User: The target is the saposin B-type domain of Caenorhabditis elegans sphingomyelin phosphodiesterase 2.

Target sequence: RKMSCLFCTFAVDGVQALIAQNSTDNEIAAFLVNLCDLFDVEQPHVCKNIIYAFKDEVVFVLERSVFTPEEICGAFIANCGHSD

Starting minibinder: NRAARIVFILILALLTWDIMDPDERRETAENLNRLIGNPEKQITVDDLDELTRLLDEMPPDDRAGVQNLIFDFFEEFGGDAAAAREPFAKAHQ

Predicted complex (target, then binder):
Amino acid sequence: RKMSCLFCTFAVDGVQALIAQNSTDNEIAAFLVNLCDLFDVEQPHVCKNIIYAFKDEVVFVLERSVFTPEEICGAFIANCGHSD
Amino acid sequence: NRAARIVFILILALLTWDIMDPDERRETAENLNRLIGNPEKQITVDDLDELTRLLDEMPPDDRAGVQNLIFDFFEEFGGDAAAAREPFAKAHQ
Repeated sequence: RKMSCLFCTFAVDGVQALIAQNSTDNEIAAFLVNLCDLFDVEQPHVCKNIIYAFKDEVVFVLERSVFTPEEICGAFIANCGHSD
Repeated sequence: NRAARIVFILILALLTWDIMDPDERRETAENLNRLIGNPEKQITVDDLDELTRLLDEMPPDDRAGVQNLIFDFFEEFGGDAAAAREPFAKAHQ
């Protein structure tokens, strides 16, 4: 619905799928970096620097998560945790 | 590891920050404060704007600098940065 929610949920969903495929942390980081470009964020330097710095933590957390992308993103984005 | 999950939420918030409208940014700060649970020092929108500005000023490939900015921010507002760093220590083995 909102671009913030779409970006967040697509990012989480994509990482969860790549983890399920036994992708490397570098492959997961590349996916997230491509998302910075796909969503045309205003500060791609900030986006990419965060991803490269935290790729290992992102994987660590999402490997152990049973939450959906909407539940995770809904923790901080309004109306992102709504499901029909 | 709860602390690591909260830092993960902070990271996602920072990644989405520049595409959020002002109401989303305010609500994001409020939700981060609820997750950290420190009533004595709470994150404002200005604090997150400052963090994004500092991150934008970082040299390319300064991974440790980016990590320190975010973990120091988390600890400043009452987060357990030592616990949140544990996944990184294991991943670098």

All structures and binding changes here are computed predictions, with no measurement to confirm them.

The first step is A13M/V66L. Binder A13 in helix 1 touches target F76, and binder V66 in helix 4 touches target N49 and A53. What happens?

Reply: Computed binding goes down, so the start remains the parent sequence. Both larger side chains keep the same partners, suggesting that their bulk adds nothing useful.

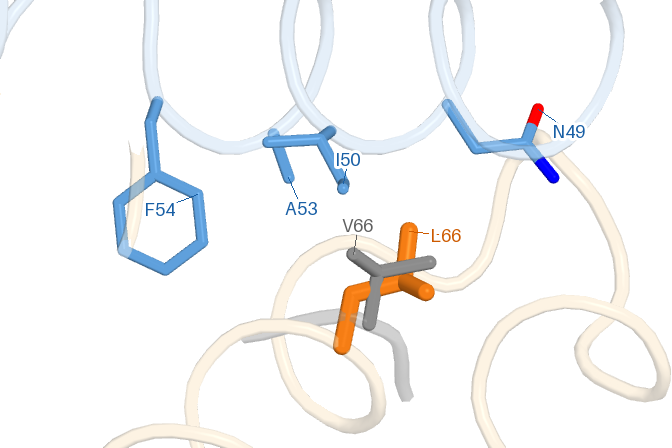
V66L near target N49 and A53, with the old side chain gray, the new one orange and target residues blue. Each close-up shows one of several predicted models, with close polar atoms joined by dashes; the discussion ignores those that don't recur across predictions.

User: What about E24D/P87M? E24 in helix 2 meets target K2 and S4, and P87 in helix 5 rests on target F60.

Reply: The pair is expected to enhance affinity and is carried forward. D24 adds a salt bridge to target K2, while M87 may cover target F60 better than proline. Either could be responsible.

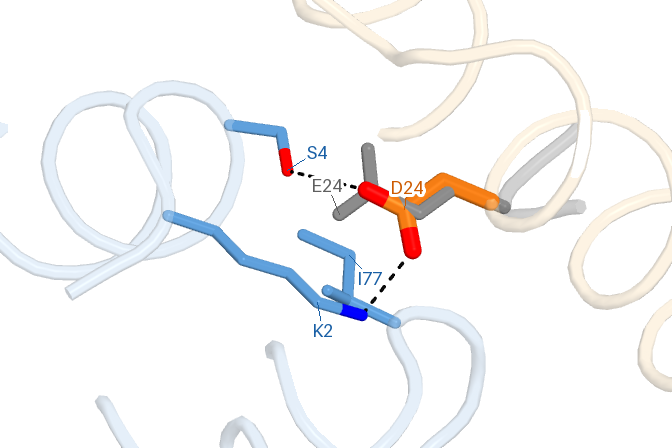
E24D near target K2 and S4.

User: And L12M/R63M/Q67L? L12 in helix 1 touches target V12 and F76. In helix 4, R63 and Q67 make polar bonds to target E57 and A53's backbone.

Reply: These substitutions are expected to reduce affinity and are dropped. M12 loses target V12, and M63 and L67 still touch target A53 but cannot form those polar bonds, a likely cost.

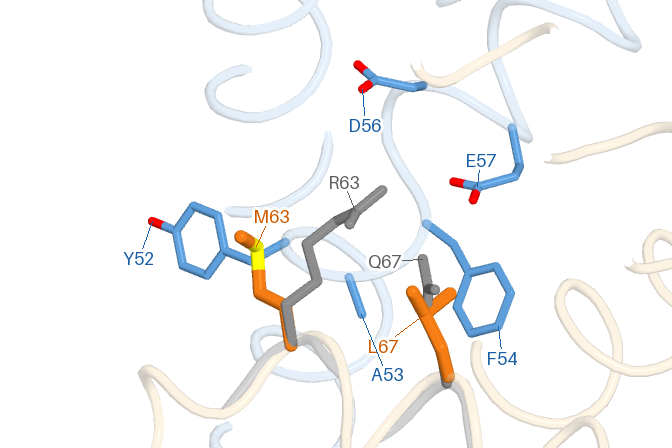
Q67L and R63M near target A53 and E57.

User: Next is F8L/T16A, in helix 1. F8 lies against target V58, V61 and L62, and T16 against target F7 and C8.

Reply: Computed binding holds about level, and the parent sequence stays. L8 loses target V61 and A16 touches only target S4, but new packing by binder I11 and L12 may compensate.

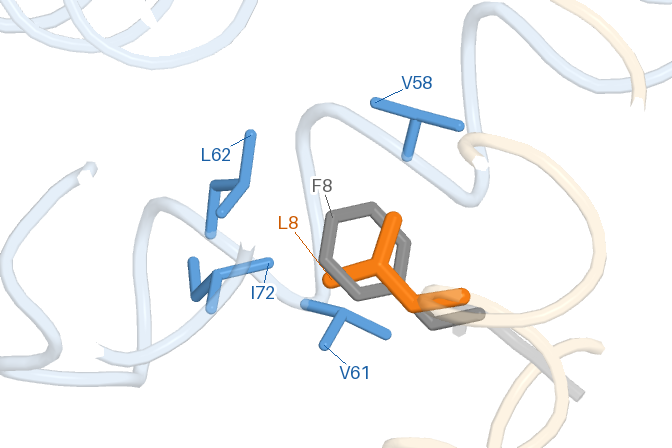
F8L near target V58, V61 and L62.

User: How about N31L/I70F? N31 in helix 2 hydrogen-bonds to target F76's backbone, and I70 in helix 4 touches target F54.

Reply: Expected affinity is essentially unchanged, so neither is kept. L31 reaches target A75 and F70 reaches target I50, perhaps offsetting the lost hydrogen bond.

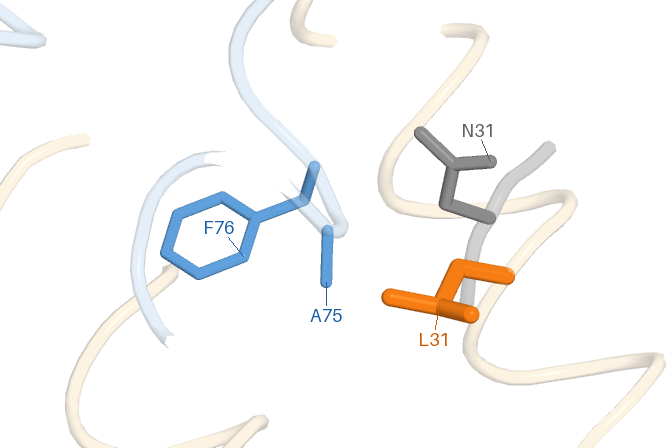
N31L near target A75 and F76.

User: What does L12N/N31M/A91Y do? L12 and N31 both touch target F76, and A91 in helix 5 meets target E57 and F60.

Reply: Computed binding goes down, and the parent sequence stands. N12 and M31 leave target F76 for I77 and A78, while Y91 keeps its partners. Polar asparagine in a hydrophobic patch is a plausible cause, though not isolated.

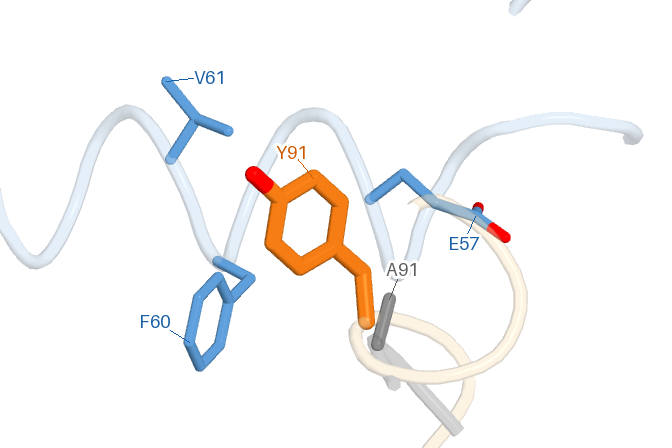
A91Y near target E57 and F60, with the old binder laid onto the new pose.

User: And D24E/M87R/H92R? D24 pairs with target K2, M87 covers target F60, and H92 in helix 5 hydrogen-bonds to target D56 and E57.

Reply: Little change in affinity is predicted, and none is retained. R92 forms salt bridges with target D25 and D56, but E24 loses its bridge and R87 approaches the similarly charged target R64. These effects may cancel.

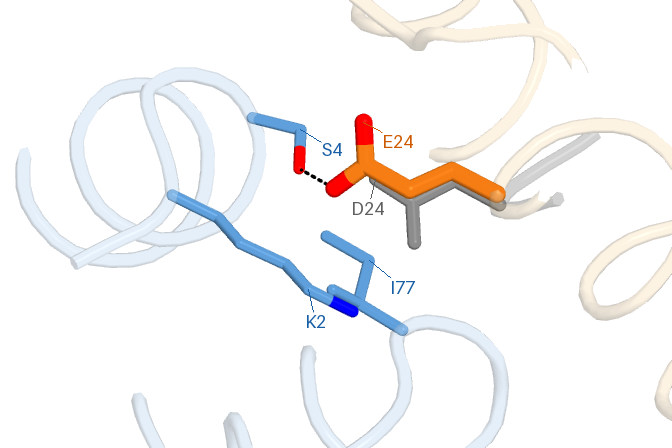
D24E near target K2, S4 and I77.

User: Next is T16A/T28S/H92A. T16 touches target F7 and C8, T28 in helix 2 bonds to target F76's backbone, and H92 to target D56 and E57.

Reply: This set is expected to reduce affinity and is discarded. S28 keeps its bond, A16 retains only target F7, and A92 loses steady contact. Since T16A was tolerated alongside F8L, H92A is a likelier cause.

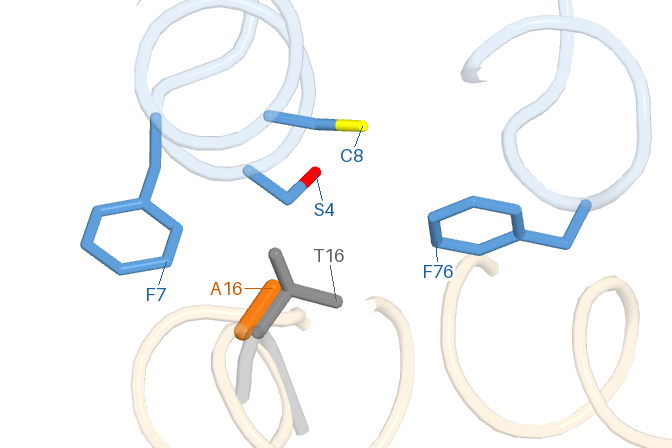
T16A near target F7 and C8.

User: What of F8W/D56E? F8 sits against target V58, V61 and L62, and D56 in helix 3 meets target H45 and V46.

Reply: Computed binding drops, so both are rejected. W8 keeps the same partners and E56 adds a hydrogen bond to target Q43, so their own contacts do not explain the decline.

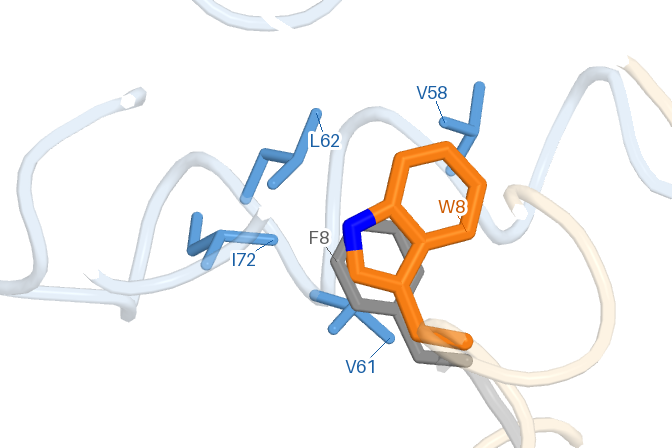
F8W near target V58, V61 and L62.

User: And I19T/L35V? I19 in helix 1 touches target S4, F7 and V41, while L35 in helix 2 has no stable contact.

Reply: Predicted binding stays about the same, and the parent sequence is unchanged. T19 gives up target F7 and V41 for M3 and a bond to S4's backbone, possibly an even trade. V35 only grazes target A75.

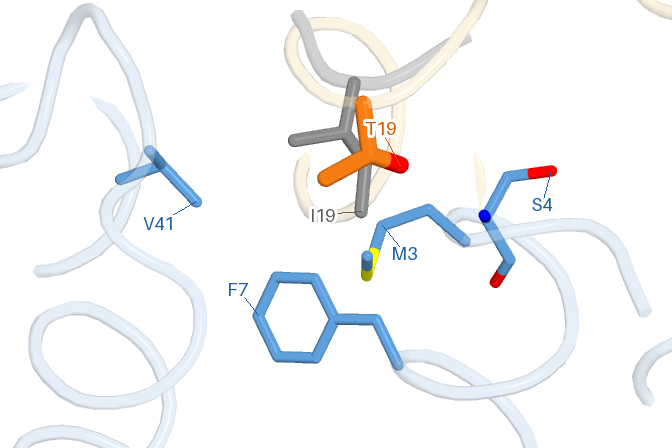
I19T near target M3, S4 and F7.

User: How does D24E/A82D/H92Y fare? D24 bonds to target K2 and S4, and H92 to target D56 and E57. A82 in helix 5 has no lasting contact.

Reply: Computed binding goes up slightly, making this the parent sequence. E24 keeps its partners and D82 gains none. Y92 lies across target D56 and E57 and bonds to the latter, so its larger ring may contribute.

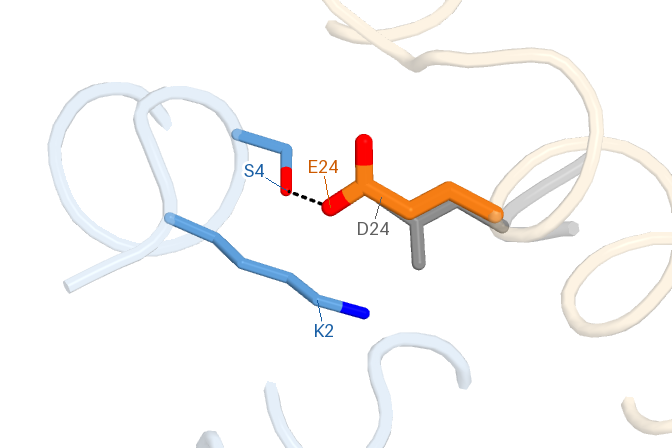
D24E near target K2 and S4.

User: What about A4E/E27S? A4 in helix 1 lacks a steady partner, and E27 in helix 2 brushes target K2, F76 and A78.

Reply: Expected affinity hardly moves, and the pair is set aside. E4 reaches target V61 and S27 skims target F76 and A78, probably too peripherally to matter.

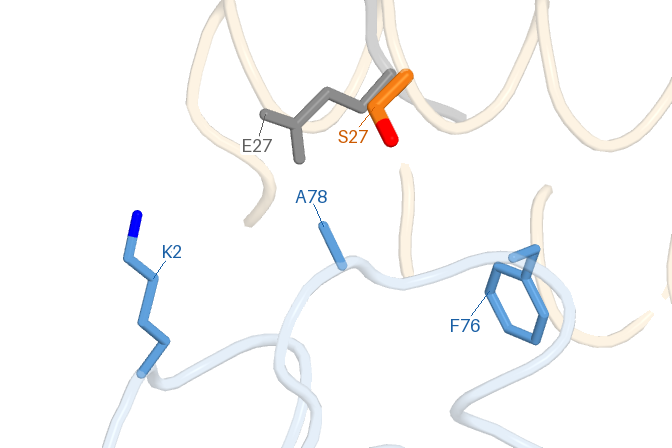
E27S near target K2, F76 and A78.

User: And L54I/N68D, in helices 3 and 4? Neither original residue consistently touches the target.

Reply: Computed binding is about level, so the parent sequence stays. The replacements also make no steady contact, which probably explains it.

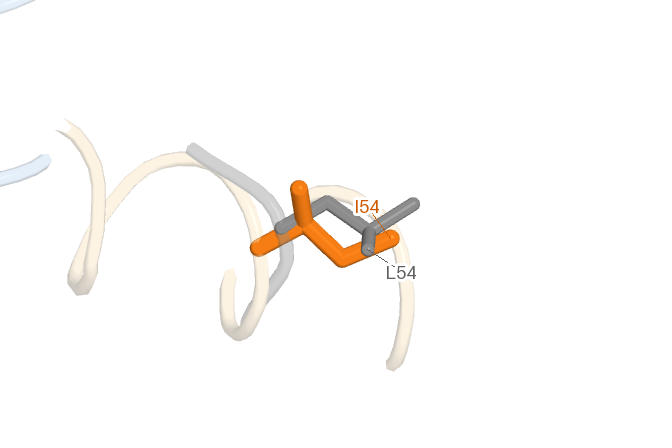
L54I, with no target residue close enough to draw.

User: Next is L15I/E27S. L15 in helix 1 contacts target C47, I50 and I51, and E27 brushes target K2, F76 and A78.

Reply: This step is expected to enhance affinity and becomes the parent sequence. I15 exchanges target I51 for F7, while S27 stays marginal. E27S brought no gain alongside A4E, so isoleucine's shape is the likelier contributor.

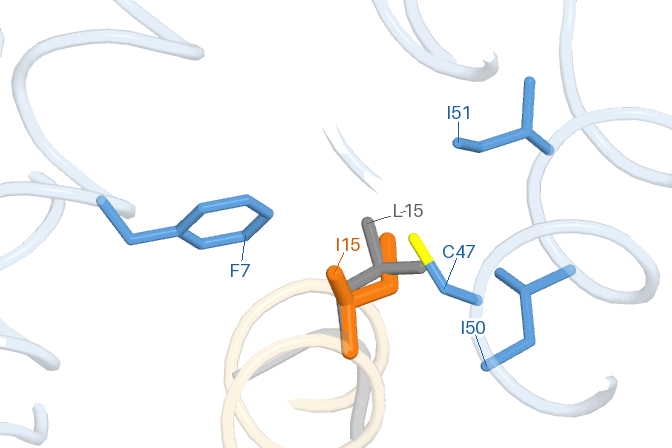
L15I near target F7, C47, I50 and I51.

User: What does F8M/I15V/V66L do? F8 touches target V58, V61 and L62; I15 touches target F7, C47 and I50; V66 touches target N49 and A53.

Reply: Computed binding goes down sharply, and all are dropped. M8 trades target V58 for I72, while V15 and L66 keep their partners. Looser packing and lost hydrogen bonds from binder L55 and D56 may contribute. V66L also featured in the first step's decline, but is never isolated.

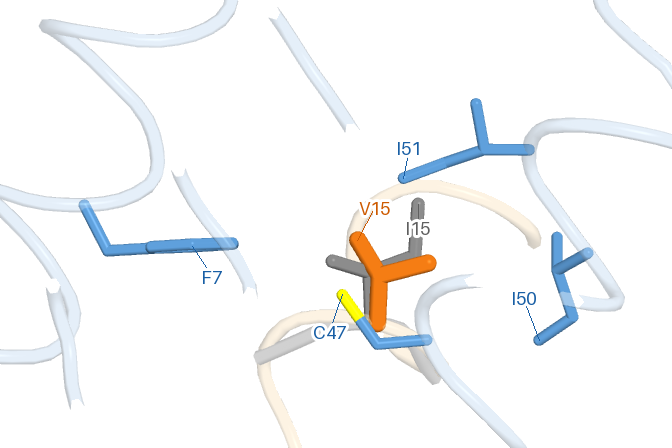
I15V near target F7, C47 and I50.

User: Which design is best overall?

Reply: The one carrying L15I/E27S/A82D/P87M/H92Y, with position 24 back to glutamate. Its computed binding is far better than the start's, and its interface is confidently predicted.

Final sequence: NRAARIVFILILALITWDIMDPDERRSTAENLNRLIGNPEKQITVDDLDELTRLLDEMPPDDRAGVQNLIFDFFEEFGGDADAAREMFAKAYQ

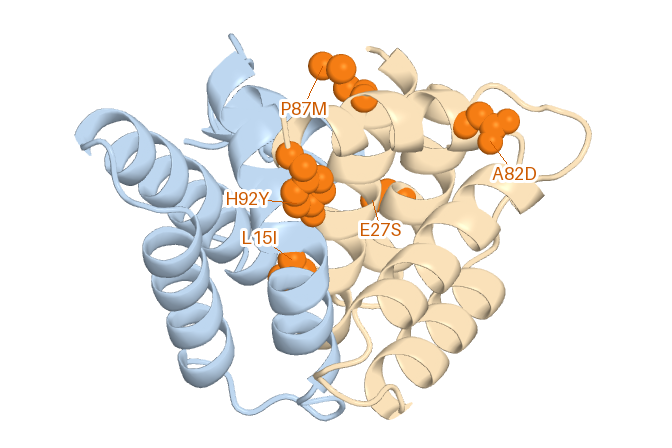
The final complex, with the target pale blue, the binder pale orange and side chains that differ from the start as orange spheres.

User: What does this target want from a binder?

Reply: The predictions favor a hydrophobic face on helix 1: F8 against target V58, V61 and L62, L12 against target F76, and I15 against target F7, C47 and I50. Around it they favor polar partners: an acid at 24 near target K2, T28 bonding to target F76's backbone, D56 beside target H45, and R63 and Q67 bonding to target A53 and E57. In helix 5, they favor methionine at 87 over target F60 and a hydrogen-bonding side chain such as tyrosine at 92.

They disfavor combinations that make binder position 12 polar, strip the polar groups from 63 and 67, shrink 15 or 92, or enlarge 8, 56 or 66. Because substitutions always came in groups, each single-position preference is an inference.